The target is methylated-DNA--[protein]-cysteine S-methyltransferase from Ligilactobacillus salivarius.

Target sequence: MKKKNIGNVVLEKTVQWLDDYFKGNKPLIKDLPIKFKGTEFQLKVWNELLKIPYGSTISYKELGKIIFGEKNISSQAIGRAVSKNKLLVIVPCHRVIGSKGDLVGYAGGIDRKKYLLDHEK

Starting minibinder sequence: ESELDKIKKKMKKRGLSKSEIQSIISKLKKLLKKAKGNKKGEEAIFDAMIGLVNPDSPFFEFLQ

Backbone model:
């Protein structure tokens, strides 16, 4: 009626978001009421993932440079944080690739990561 | 099949009513039907939903 369980609302909106995504409509992540919970480092990485545009990619090195802003970038630490994202597709960890274009580190497997990237072209 | 049952069970554990679960599952089944014949798309849909309903997930902390 007027007041709904917020978890129910999130689930309904997410199913609609996924429907739009697979139709090719480029739905906006900001339309989903997502709240991250994790370490300060994870939050920095995951919030930066949300900024990667549909159809774009960024390397682990570039992502680390944006977050740390420093010369000594730990791509391995970035990769570990990216791999801890459990909200696949919606939080675009699939848009982070190796410096040579390699798809290492995706929790859903390389074939699924390639599929998502191809879908966005 | 078994992925859908996992999602149902986790939604119930998170306090959704039977009618709320059925509504969401009905919409999810329609989405999965559109992905018929595209196994990678179907798997990606399940990945997203499993991540969302997982109580250990850092992304479903709106219930307070």
């Amino acid at each position: 009626m007027k007041k709904k369980n917020i978890g129910n609302v999130v689930l309904e909106k997410t199913v609609q978001w996924l429907d739009d995504y697979f139709k090719g409509n480029k739905p906006l992540i900001k339309d989903l009421p997502i709240k991250f919970k994790g370490t300060e480092f994870q939050l920095k990485v995951w919030n930066e993932l949300l900024k990667i545009p549909y159809g774009s990619t960024i390397s682990y090195k570039e992502l680390g440079k944006i977050i740390f802003g420093e010369k000594n970038i730990s791509s391995q630490a970035i990769g570990r944080a990216v791999s801890k994202n459990k909200l696949l597709v919606i939080v675009p960890c699939h848009r982070v690739i190796g410096s040579k274009g390699d798809l290492v580190g995706y929790a859903g497997g390389i074939d699924r990561k390639k599929y998502l990237l191809d879908h966005e072209k | 099949e078994s992925e859908l049952d996992k999602i149902k069970k986790k939604m119930k554990k998170r306090g959704l009513s039977k009618s709320e679960i059925q509504s969401i599952i009905s919409k999810l089944k329609k989405l999965l039907k559109k992905a018929k014949g595209n196994k990678k798309g179907e798997e990606a849909i399940f990945d997203a939903m499993i991540g969302l309903v997982n109580p250990d997930s850092p992304f479903f902390e709106f219930l307070q």

Every structure and outcome here reflects how a prediction model sees the interface, and none was measured in a lab.

## Positions 44 and 45

What happens when the binder's third helix changes from A to I at position 44 and I to M at position 45?

The result is a predicted loss, so the starting design stays. Both original residues rest on target F22. I44 also reaches target R112, Y115 and L116, and M45 adds L18, but binder M11, L16 and E20 lose their contacts with target L11 and N8. The added bulk may tilt the binder away there.

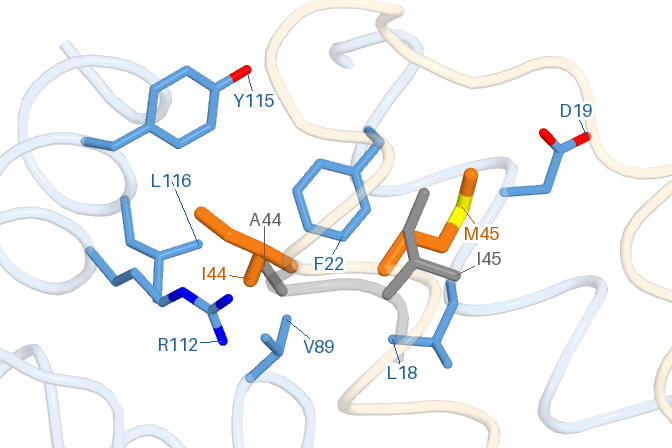
A to I at 44 and I to M at 45 near target L18, F22 and R112, with old side chains gray, new ones orange and target residues blue. These views use one predicted model apiece and draw its polar contacts as dashes; the text follows the consensus of the predictions, so the two can differ.

## Positions 47 and 48

How does the same helix take D to L at position 47 and A to F at position 48?

This mutant is predicted to diminish binding sharply, and no reliable pose emerges. D47 forms a salt bridge with target R112, which leucine cannot do. A48 sits against target L18, V89 and I90, where a ring may not fit. Either change could be responsible.

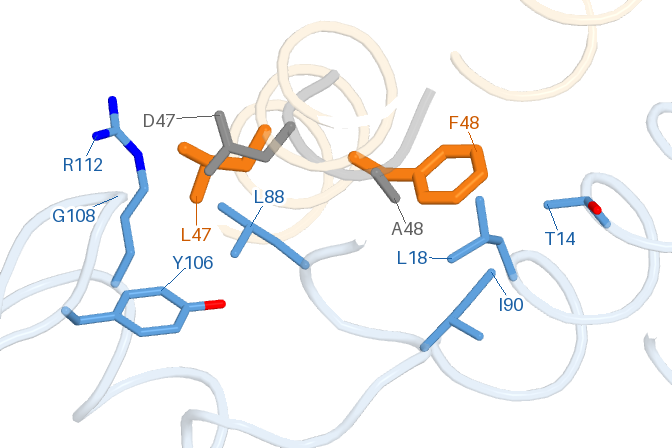
D to L at 47 and A to F at 48, with target L18, I90 and R112.

## Positions 16 and 40

What about L to F at position 16, in a loop, with K to L at position 40, in the third helix?

The pair brings a predicted gain and is carried forward. L16 touches target N8, whereas F16 lies against G7 and L11, where the glycine plausibly leaves room for a ring. L40 keeps the lysine's contact with target Y115 and removes a positive charge near R112. Binder E61 also gains a salt bridge with target K37.

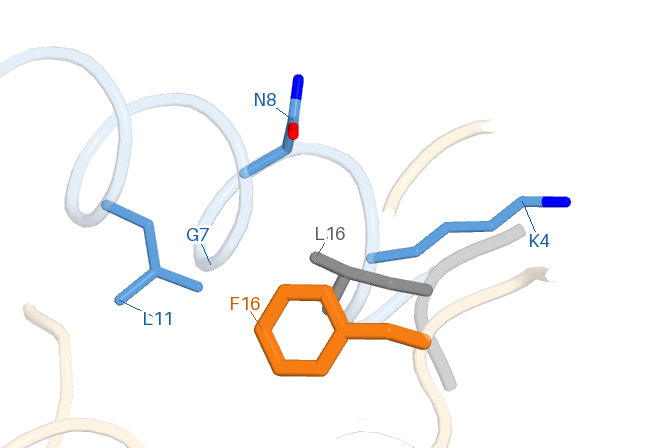
L to F at 16, with target G7, N8 and L11.

## Positions 49 and 59

What follows from M to K at helix position 49 and F to L at loop position 59?

A large predicted loss follows, with no dependable pose. M49 covers target V15 and L18, a nonpolar surface where burying a charge is probably costly. F59 touches target W46 and K86 and makes a backbone hydrogen bond with K37. The effect of shrinking it cannot be separated out.

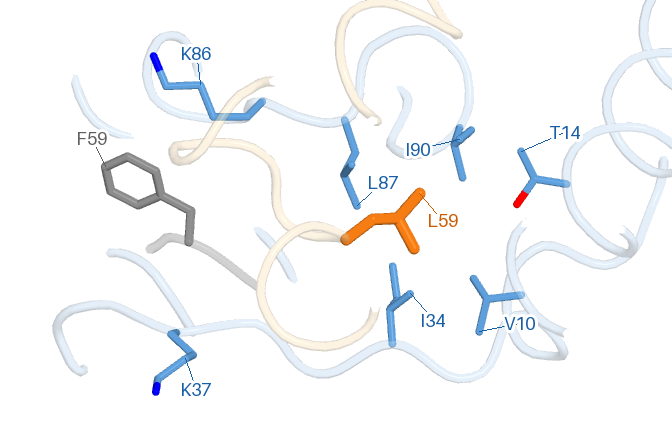
F to L at 59, laid onto the earlier pose, with target K37, K86 and L87.

## Positions 47 and 62

How do D to E at position 47 and F to Y at strand position 62 fare?

The mutant is inferior by the score to the best design so far. E47 keeps the salt bridge with target R112 but no longer packs against it. F62 lies on target G7, V10 and I34, while Y62 moves to P33 and K35, perhaps because its hydroxyl suits the nonpolar site poorly.

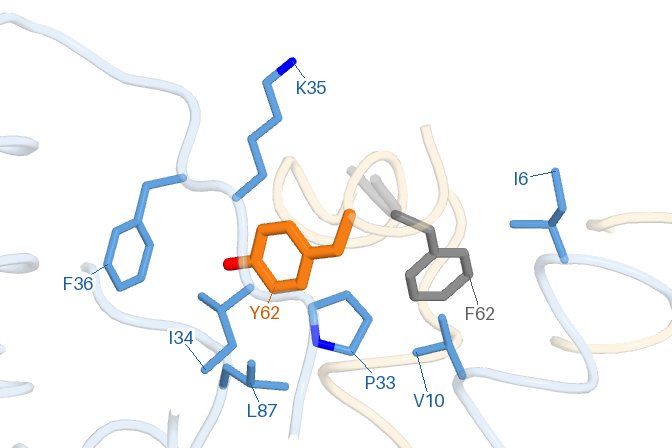
F to Y at 62, with target V10, P33, I34 and K35.

## Positions 40 and 63

Does anything shift with L to M at position 40 and L to I at position 63, near the binder's end?

The changes are predicted to be tolerated but offer no advantage, and are not kept. M40 adds target D111 and R112 to the contact with Y115. I63, like the leucine, touches target P33, I34 and K35 and bonds to P33 through its backbone. Binder E61 loses its bridge to target K37.

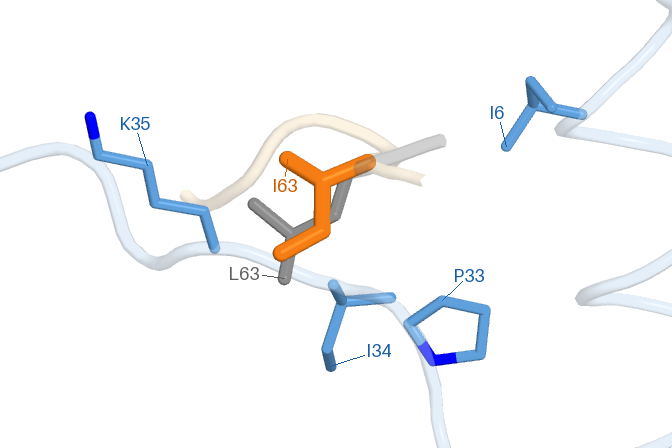
L to I at 63, with target P33, I34 and K35.

## Positions 28 and 48

What comes of L to F at position 28, in the second helix, and A to T at position 48?

They are predicted to be damaging. F28 meets target V15, which leucine only grazes. T48 gains a hydrogen bond to the backbone of target L88 but gives up alanine's contact with V89. Since phenylalanine at 48 also came with a loss, this site may favor a small residue.

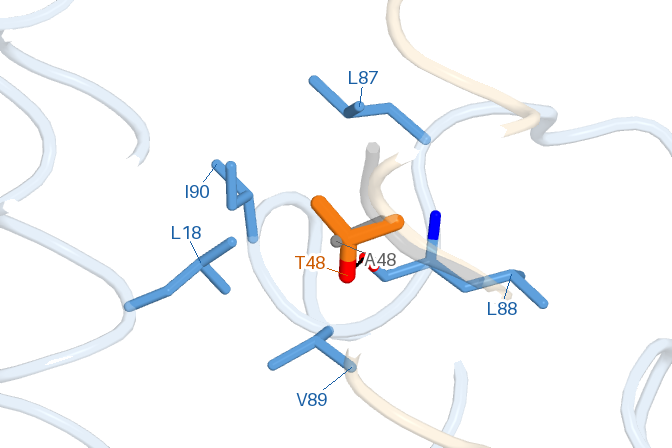
A to T at 48, with target L18, L88, V89 and I90.

## Positions 41 and 44

And G to R at position 41 with A to N at position 44, both in the third helix?

These are predicted to boost binding, and the mutant becomes the best design so far. G41 and A44 scarcely reach the target. R41 packs against target F22 and Y115, although binder N38 loses its hydrogen bond to Y115. N44 touches target F22, R112 and L116 and hydrogen-bonds to the R112 backbone, something the earlier isoleucine could not offer.

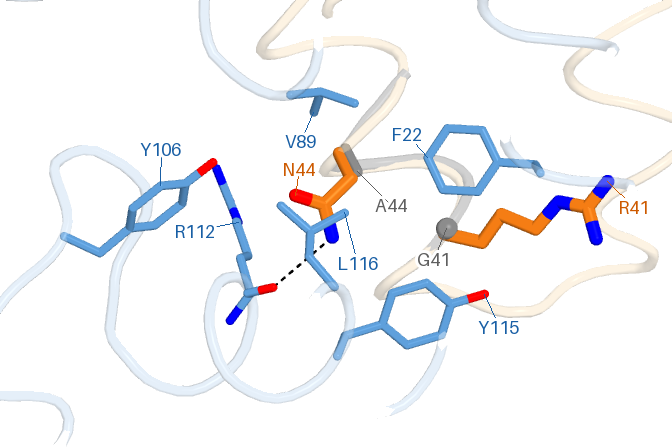
G to R at 41 and A to N at 44, with target F22, R112, Y115 and L116.

## Positions 20 and 61

What is the effect of E to A at helix position 20 and E to D at strand position 61?

Predicted binding is about level, so neither is adopted. A20 retains little of the glutamate's contact with target N8. E61 now pairs with target K35, and D61 pairs with K37 instead, suggesting that either lysine can serve.

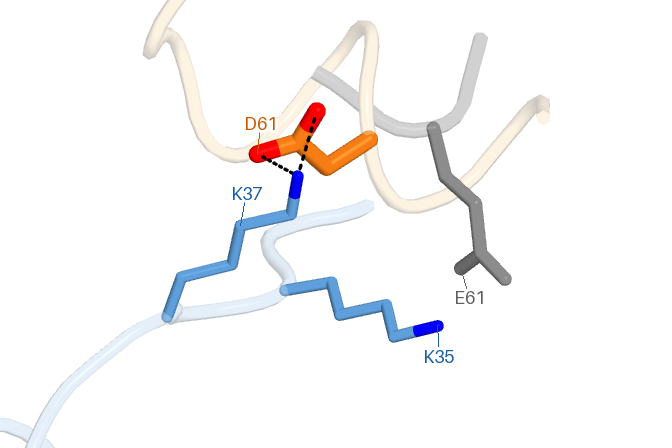
E to D at 61, with target K35 and K37.

## Positions 27 and 52

How does the binder respond to K to F at position 27 and L to W at position 52, in neighboring helices?

It shows a predicted loss. F27 keeps the contact with target E12 and adds V15, but lacks a charge to complement E12. L52 sits among target L11, T14 and L87, and W52 spreads further to V10, I34 and I90. Binder F62 loses target V10, so the tryptophan may be crowding it.

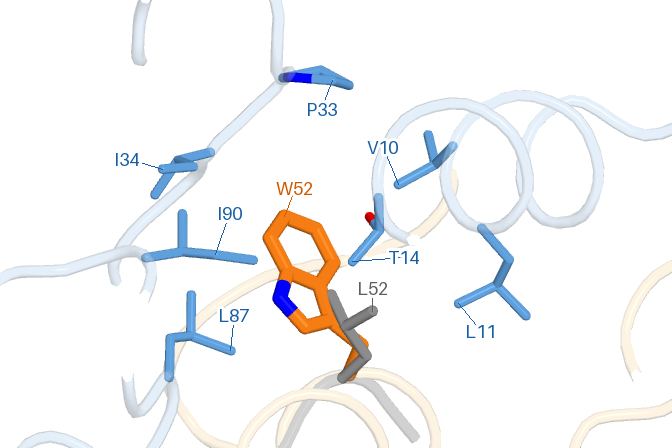
L to W at 52, with target V10, L11, T14 and L87.

## Positions 24 and 52

What about I to L at position 24, in the second helix, with L to K at position 52?

The mutant is far inferior by the score, and its pose shifts. L24 keeps target L11 but loses E12. K52 leaves target L11 and T14 and only brushes L87, as might be expected of a charge avoiding a nonpolar pocket. Binder N44 also loses its hydrogen bond to target R112.

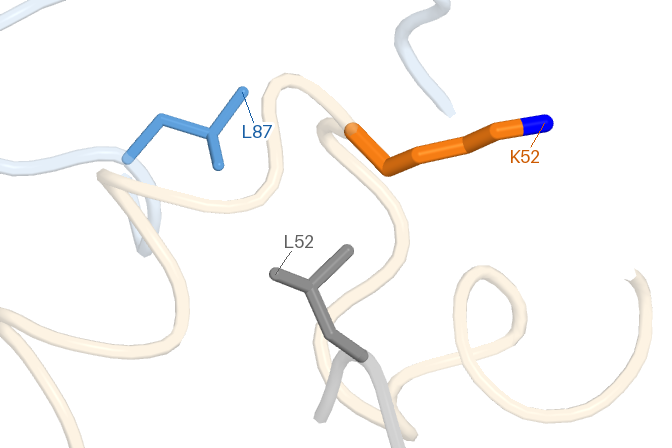
L to K at 52 beside target L87, with the old binder laid onto the new pose.

## Positions 15 and 52

What if L to K at position 52 comes with G to I at loop position 15?

This is predicted to be very damaging, leaving no trustworthy pose. G15 has no stable target contact, though it may help the loop turn. With two large losses sharing K52, the likeliest cause is removing leucine from the pocket of target L11, T14 and L87.

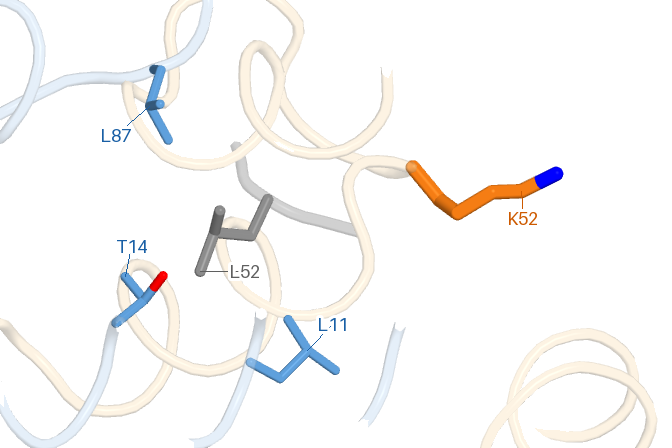
L to K at 52, laid onto the earlier pose, with target L11, T14 and L87.

## Positions 20 and 28

How does the second helix handle E to D at position 20 and L to Q at position 28?

The pair is predicted to diminish binding. D20 keeps the contact with target N8 and adds a hydrogen bond, while Q28, like leucine, hardly reaches V15. Binder M49 loses target L18, but the contacts do not clearly explain the outcome.

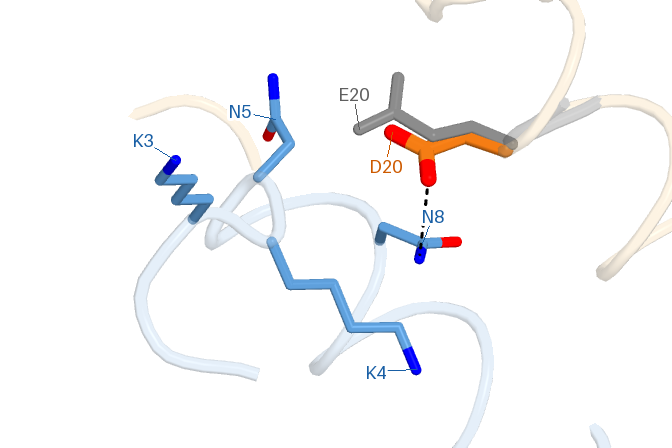
E to D at 20, with target N5 and N8.

## Positions 16 and 38

What happens in the loops with F to L at position 16 and N to F at position 38?

The predicted loss is large, and no convincing pose remains. The reversal removes the ring from target G7 and L11, while N38 only skims Y115. The starting design holds a pose with L16, so the reversal may not be the whole cause.

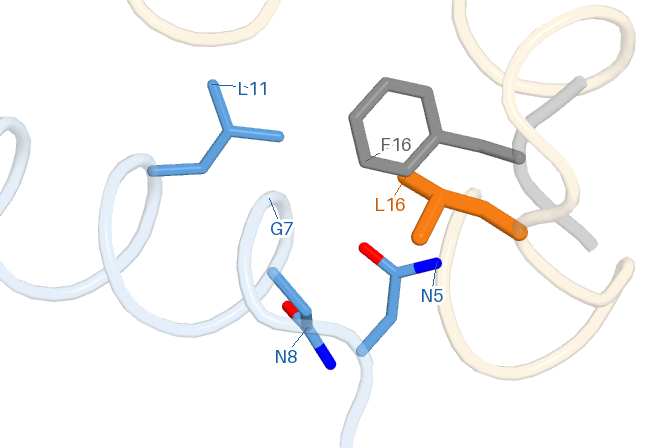
F to L at 16, with target G7, N8 and L11.

## Positions 43 and 59

Where do E to D at helix position 43 and F to Y at position 59 lead?

The mutant is about even by the score and is set aside. D43 preserves the salt bridge with target R112. F59 by now rests only on target L87, and Y59 just grazes K35, so the ring appears to contribute little.

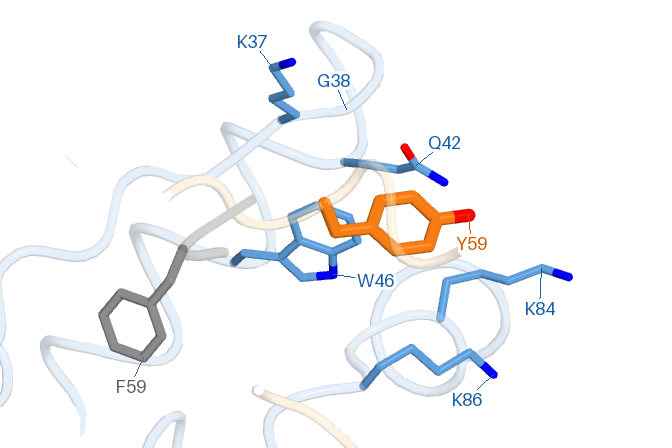
F to Y at 59 near target K37, W46 and K86, with the old binder laid onto the new pose.

## Positions 57 and 59

What do S to N at position 57 and F to Q at position 59 do in their shared loop?

They are predicted to be advantageous, and both are kept. S57 has no steady contact, and N57 only brushes target K86 and L87. Q59 retains L87, adds W46 and N85, and hydrogen-bonds to N85 and the backbones of K86 and L87, while its own backbone bonds to K37. Its amide probably suits these polar groups better than a ring does.

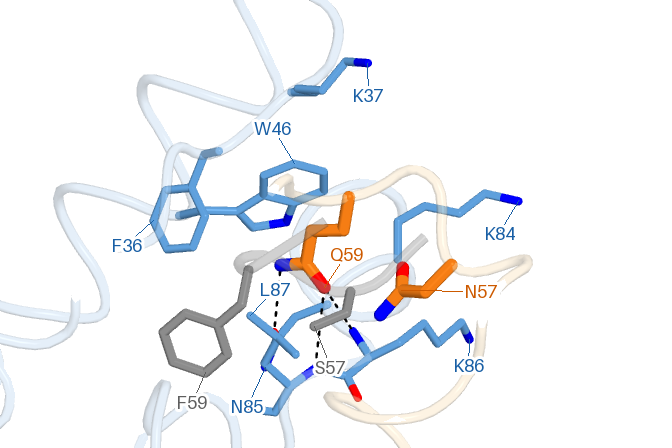
S to N at 57 and F to Q at 59 near target N85, K86 and L87, with the old binder laid onto the new pose.

## What the target wants

The best design overall carries F16, L40, R41, N44, N57 and Q59. It shows a large predicted gain over the start, with a confidently modelled interface.

Final sequence: ESELDKIKKKMKKRGFSKSEIQSIISKLKKLLKKAKGNKLREENIFDAMIGLVNPDNPQFEFLQ

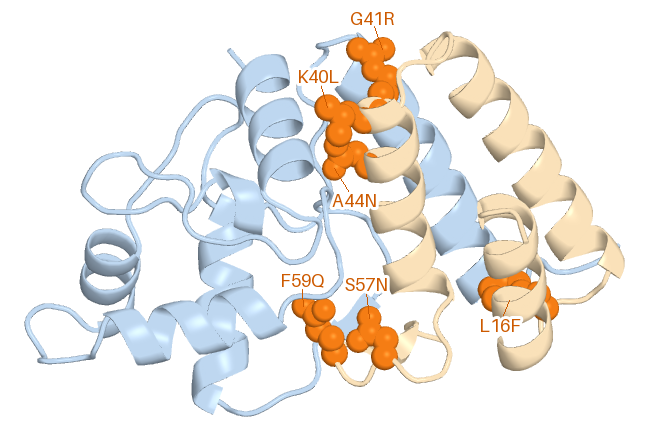
The final complex, with the target pale blue, the binder pale orange and changed side chains as orange spheres.

Because the changes came in pairs, individual preferences are inferences. The predictions favor a nonpolar center: binder A48, M49 and L52 against target L11, V15, L18, L87 and V89, with rings at 16 and 62 beside target G7.

Around target R112 and Y115, they favor acids at binder 43 and 47, leucine or methionine at 40, and arginine at 41 paired with asparagine at 44. Along target P33 to K37, they favor backbone hydrogen bonds from binder 59, 61 and 63, an acid at 61, and glutamine at 59 reaching toward target N85.

They disfavor lysine at 49 or 52 and extra bulk at 48 or 52, even when a larger side chain touches more of the target.